Designing a minibinder against a DRTGG domain-containing protein

The target is a DRTGG domain-containing protein: MRFPDISSCLECEEYHRGEAYESAVVEYVTAGDLMSEVLVFDKENLLLITALNSEQTLRTAHVVDALGVVLVNGKRPSDAMIKLASEMGISLLSTKKTLFDTCVALHYLISKAECGA

The starting binder: SSRRARRFAREFEEAVRENGGDLRAAIRQLMELFGLSAEEARRLAERWREPFARYLPAFEQVQ

Co-folded model of the target and the binder:
């Protein structure tokens, strides 16, 4: 998955585009609000989906080399969060969808690409 | 992986410097920065032992 497709699929508001926004390939998705569980998710090219609208989210994403963060439930990040995302090179998006609906939508996006639909 | 452990350790070492070498204060700052309980912080330090080995006793003392 690439960020333009993710953003379109989830109807995102985009708060920051990381350096490789259009060229980066998201290979793994983790979803949840416990940053201790995110910190141990040992995958590369990671997208983080979370309701945790906090600078803690960006600090965690930075440690794990996440390509981007999607905030769910229509949450709007603070200016401080946007600044952190910019400094860290992490794409920061928001969707009005719930955590569950976001995961379902991304699952279908991956499945359509695999089936050539 | 070892890359994540090193990045997390760098955050902790910066917290140690910012707190003048006070390990308990640095651990509490680390907990606040990542939204971790004391138990979660201890588990991460144990999981990523190598950069944290000399600090493990301090992690066990934080509430």

Every structure and effect on binding described here is computed, and none is measured.

1. Q: Does R7K leave the target bound more firmly than the starting binder does? A: Yes, more firmly in the prediction, so it becomes the incumbent, the best design so far. Like arginine, this helix 1 lysine hydrogen-bonds to the backbone of target H62, rests on V63 and forms a salt bridge with D65. It also packs against H62, which may explain the gain despite contacts lost by binder R4 and F34.

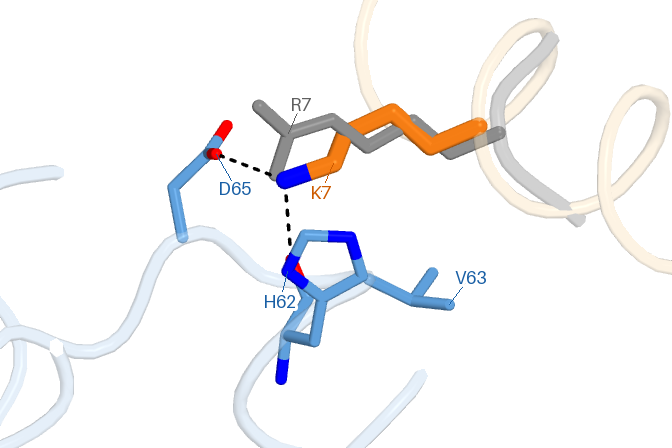
R7K beside target H62, V63 and D65, with the old side chain gray, the new one orange and target residues blue. Each close-up shows one of several predicted models, with close polar atoms joined by dashes; the text follows the consensus of the predictions, so the two can differ.

2. Q: How would R47H change the interaction with the target? A: It likely wouldn't, by prediction, and the incumbent stays. Either side chain reaches from helix 3 to lie against target V40, suggesting that this contact does not need arginine's charge.

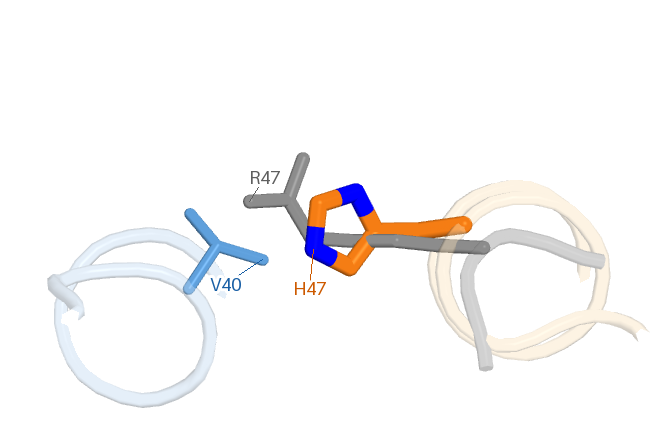
R47H beside target V40.

3. Q: Is K7R+W48F something I'd regret ordering? A: Not really; modelled binding is about unchanged, and neither mutation is kept. Restoring arginine in helix 1 gives up the packing on target H62. In the loop after helix 3, phenylalanine only grazes target L39, where tryptophan packs. New contacts elsewhere, including binder F8 against target L39, may compensate.

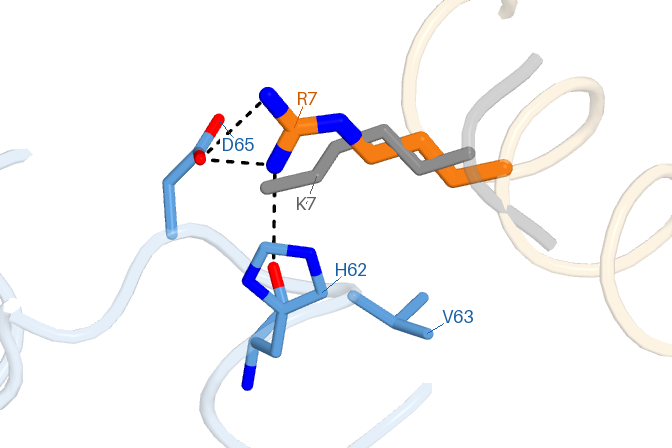
K7R with target H62, V63 and D65.

4. Q: Is L33N+E50G deleterious to binding? A: No; it is predicted to be advantageous, and both mutations join the incumbent. In helix 2, polar asparagine lies against target R59 just as leucine does, while position 50 in helix 4 has no stable target contact before or after. The contacts do not explain the gain, and neither mutation can take sole credit.

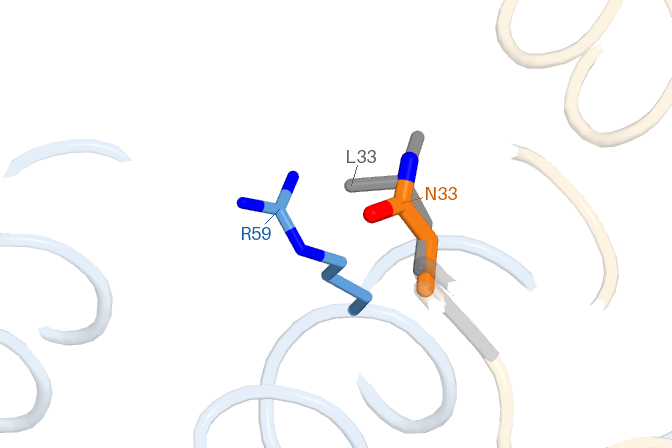
L33N beside target R59.

5. Q: Is binding enhanced by the E11H+E32M variant? A: No, computed binding is essentially unaltered, so the incumbent stands. Helix 1 glutamate only skims the target, whereas histidine packs against target R59 and hydrogen-bonds to H62, with no evident net benefit. Binder position 32, in helix 2, bonds to target Q56 through its own backbone, a link that methionine preserves.

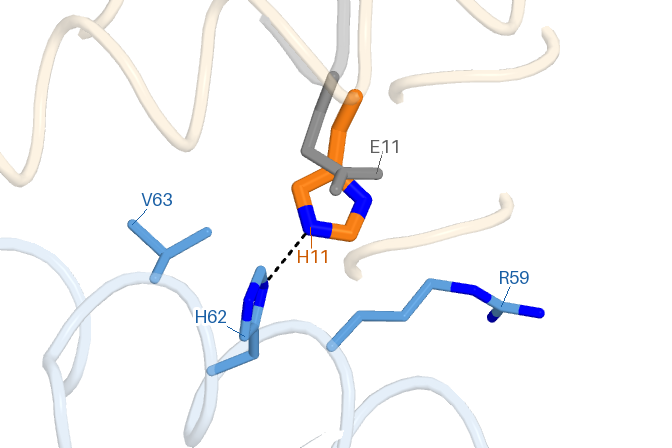
E11H with target R59, H62 and V63.

6. Q: Would L36F+L44Y bind better or worse than the incumbent? A: Far worse, the prediction says, and it is dropped. The loop phenylalanine keeps leucine's contact with target S36 and adds L39. The helix 3 tyrosine spreads from target L39 to S36 and V40, bonding to the S36 backbone. Binder E40 stops packing on that serine, so the larger rings may crowd this patch despite their extra contacts.

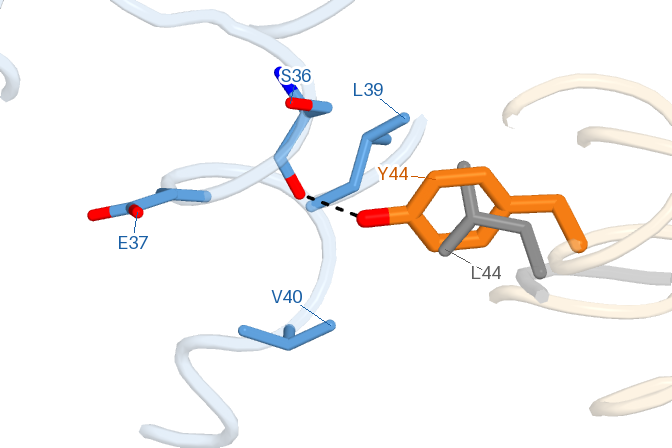
L44Y with target S36, E37, L39 and V40.

7. Q: Does F8L+R47V hold the target more firmly than the incumbent does? A: No, much less firmly as modelled, and neither mutation is kept. Leucine in helix 1 retains phenylalanine's contact with target V63, but valine in helix 3 loses arginine's contact with target V40. Valine is probably too short, although losing the aromatic ring could matter too.

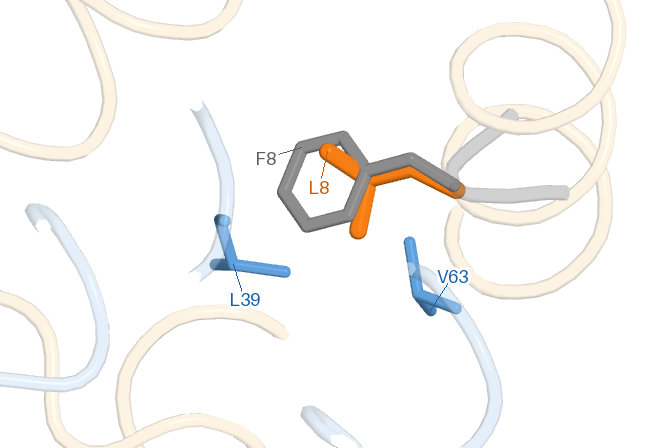
F8L with target L39 and V63.

8. Q: How would F34V+E40Q change the interaction? A: It is expected to weaken it greatly, so the incumbent remains. Binder F34, in helix 2, normally sits against target R59, T60 and V63, while binder E40, in helix 3, hydrogen-bonds to target S36. The variant cannot be placed reliably on the target, so its contacts are unknown. Plausibly, valine cannot fill the space the ring leaves.

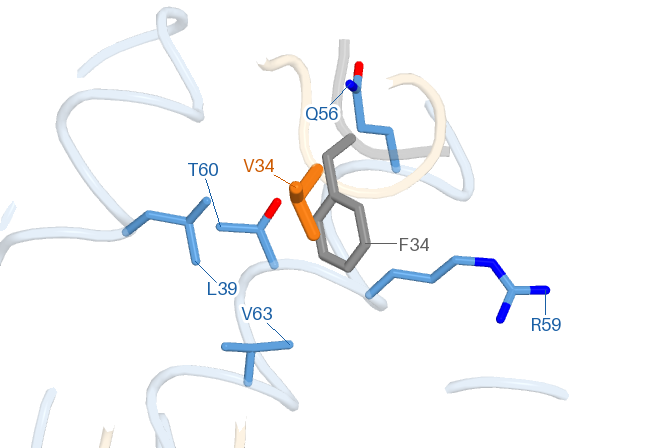
F34V with target L39, Q56, R59, T60 and V63.

9. Q: Would I regret ordering E11W+P51A? A: No, it improves predicted binding, and both mutations are carried forward. Where helix 1 glutamate hardly meets the target, tryptophan packs against target R59 and M88 and hydrogen-bonds to H62. Its broad ring and NH group suit this partly polar surface. Position 51, in helix 4, makes no lasting contact either way, so tryptophan is the likelier cause, though it is not tested alone.

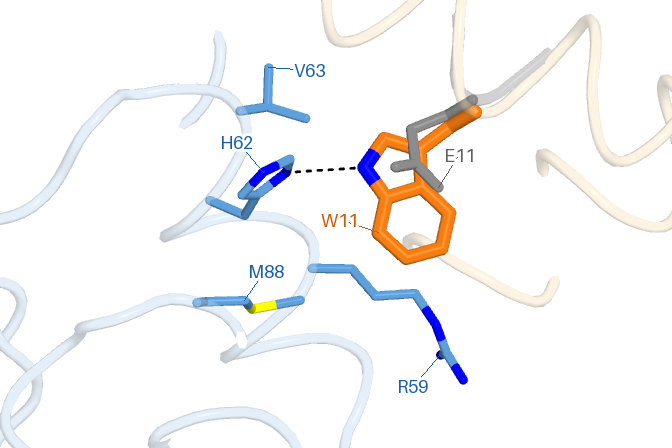
E11W with target R59, H62, V63 and M88.

10. Q: Is F8A+W48Q deleterious to binding? A: Yes, severely so in the prediction, and it is discarded. Alanine in helix 1 only brushes target V63, where phenylalanine packs, and nearby binder R4 loses its hold on target L39 and V63. Loop position 48 is marginal to the interface before and after. The F8 ring may brace helix 1, but W48Q could share the blame.

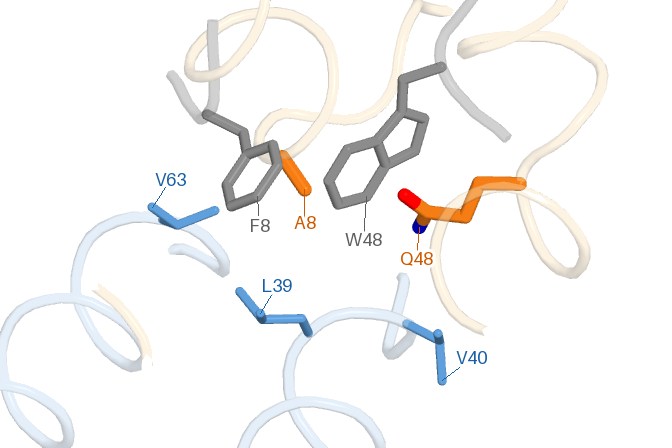
F8A+W48Q with target L39, V40 and V63.

11. Q: Does N33E+R47Y enhance binding? A: No, modelled binding is greatly diminished, and the incumbent stays. Glutamate in helix 2 keeps asparagine's contacts with target R59 and adds a salt bridge, while tyrosine in helix 3 takes arginine's place on target V40. These local contacts do not explain the loss. Binder R4, however, trades its contacts with target L39 and V63 for a bond to the V64 backbone, hinting at a shifted fit.

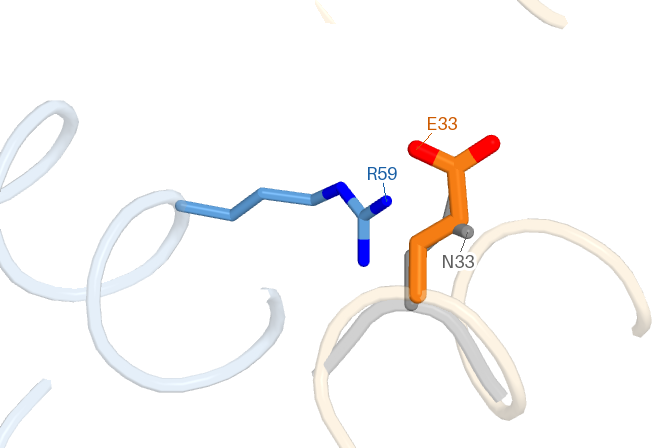
N33E beside target R59.

12. Q: Would R3E+R4W bind better or worse than the incumbent? A: Far worse by prediction, so both helix 1 arginines stay. R3E removes a salt bridge to target D65 and puts a like charge nearby. Tryptophan finds new packing and hydrogen bonds, but forfeits arginine's bonds to the backbone of target L39, F41 and K43. That stretch probably suits arginine, which can donate to several carbonyls at once.

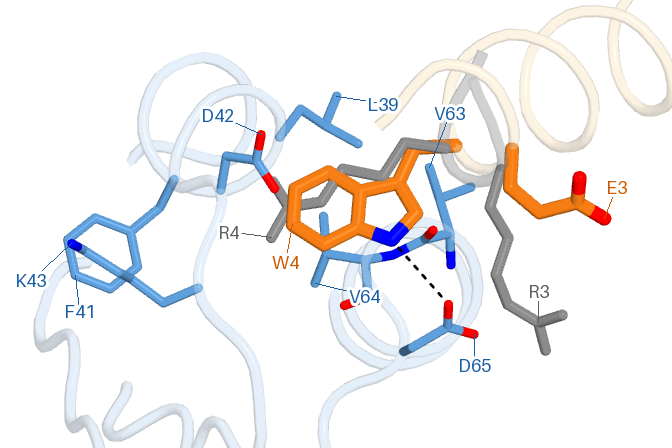
R3E+R4W with target L39, F41, D42, K43, V63, V64 and D65.

13. Q: Does W11L+N33W leave the target bound more firmly? A: No, far less firmly in the computed complex, and it is set aside. Leucine in helix 1 loses tryptophan's contacts with target R59, H62 and M88, and only grazes V63. The new helix 2 tryptophan keeps asparagine's contacts with target R59. Losing binder W11 is the more visible explanation, though bulk at position 33 may also hurt.

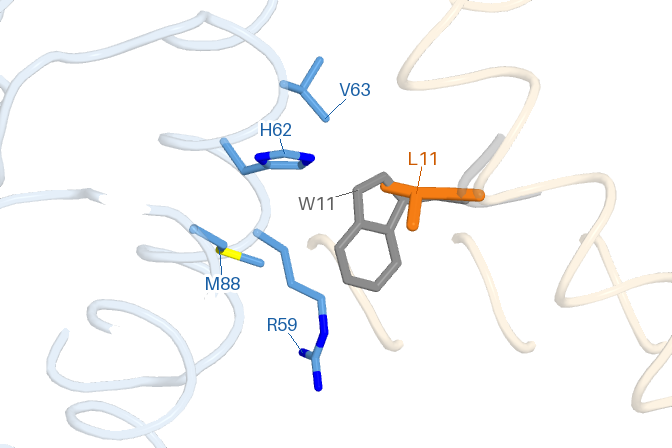
W11L with target R59, H62, V63 and M88.

14. Q: How would K7G+F34L change the interaction? A: It would sharply weaken it, as predicted, and the incumbent holds. The mutations remove the helix 1 lysine that engages target H62, V63 and D65, and the helix 2 ring that covers target R59, T60 and V63. Glycine may also destabilize its helix. No trustworthy bound arrangement emerges, and the two effects cannot be separated.

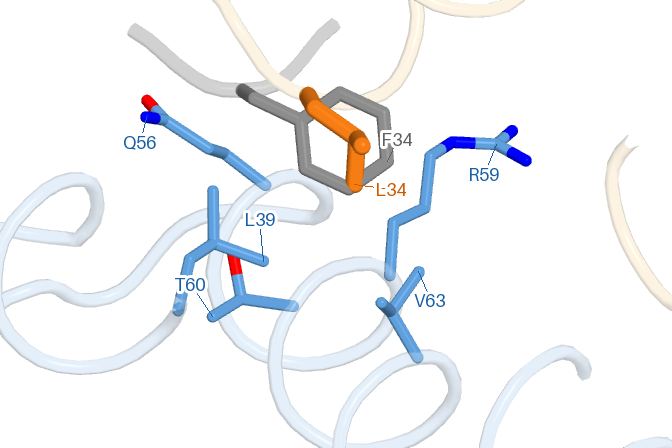
F34L with target L39, Q56, R59, T60 and V63.

15. Q: Is W11E+N33E an order I'd regret? A: Probably; predicted binding gets worse, and it is not adopted. Returning to glutamate in helix 1 gives up tryptophan's packing on target R59 and M88 and its bond to H62. The helix 2 glutamate still lies against target R59, but loses asparagine's backbone hydrogen bond and forms no salt bridge. Opposite charge near R59 seems a poor substitute for these contacts.

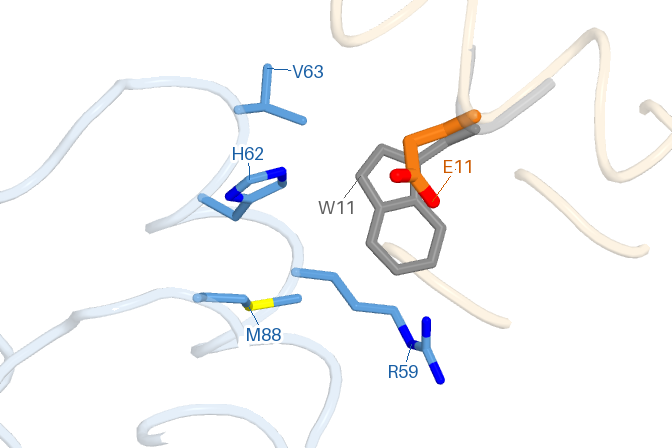
W11E with target R59, H62, V63 and M88.

16. Q: Is K7A deleterious to binding? A: Yes, it is predicted to be highly deleterious, so lysine stays. Alanine keeps none of lysine's contacts with target H62, V63 and D65, and its helix 1 neighbors R3 and R4 lose contacts too. This lone mutation isolates position 7, where a long, positive side chain apparently helps anchor the helix.

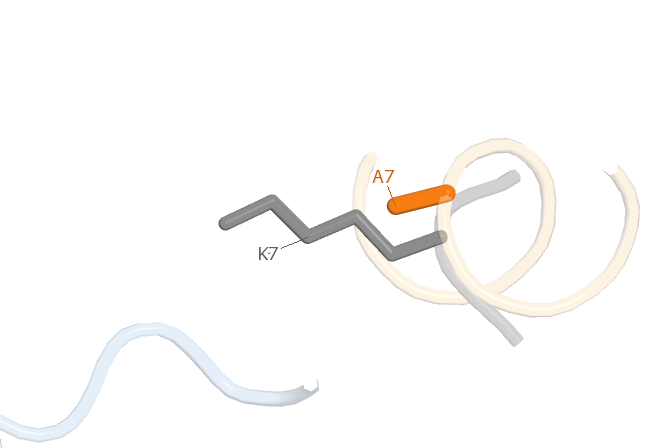
K7A, with the old binder laid onto the new pose and no target residue close enough to draw.

17. Q: Is binding enhanced by R4Q+E40L? A: No, expected binding is much diminished, and the incumbent stands. Glutamine in helix 1 preserves arginine's bonds to the backbone of target L39 and F41, but loses K43 and the packing on V64. Leucine in helix 3 still touches target S36 but cannot make glutamate's hydrogen bond. Either loss could contribute.

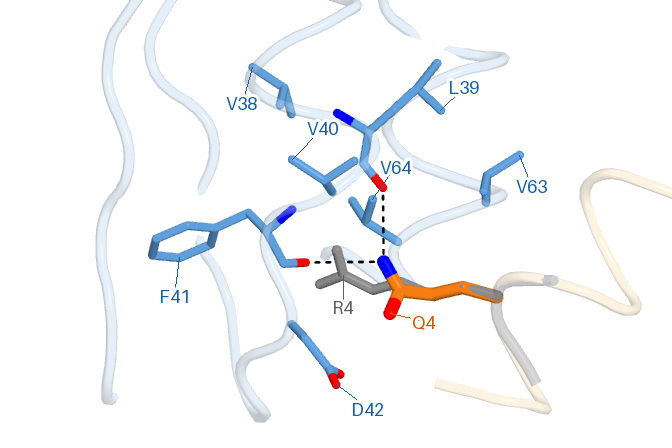
R4Q with target V38, L39, V40, F41, D42, V63 and V64.

The best design overall is R7K+E11W+L33N+E50G+P51A, predicted to bind far better than the starting binder, with a confidently modelled interface: SSRRARKFARWFEEAVRENGGDLRAAIRQLMENFGLSAEEARRLAERWRGAFARYLPAFEQVQ

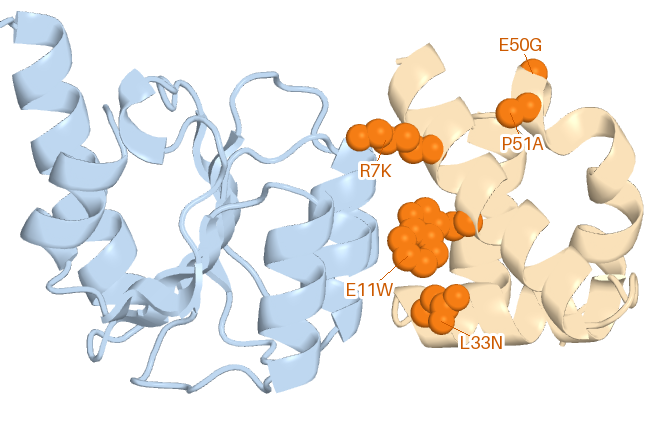
The final complex, with the target pale blue, the binder pale orange and side chains that differ from the start as orange spheres.

The predictions favor a binder whose helices 1 and 2 cover the target from R59 to D65. Binder position 7 has the clearest evidence: lysine is preferred to arginine, and alanine does far worse. Paired mutations, which are less conclusive, support arginine at 3 for target D65 and arginine at 4 for the backbone of target L39, F41 and K43. They also support phenylalanine at 8 for target V63, tryptophan at 11 for target R59, H62 and M88, and phenylalanine at 34 for target R59, T60 and V63.

Around this core, the predictions favor asparagine at binder position 33, leucines at 36 and 44, glutamate at 40 to bond with target S36, and arginine or histidine at 47 to reach target V40. Binder G50 and A51 accompany predicted gains without stable target contacts.

The changes to avoid, as modelled, are shrinking the aromatic side chains at 8, 11 and 34, removing the positive charges at 3, 4 and 7, and enlarging 36 and 44 together. An added contact or salt bridge does not by itself mean better predicted binding.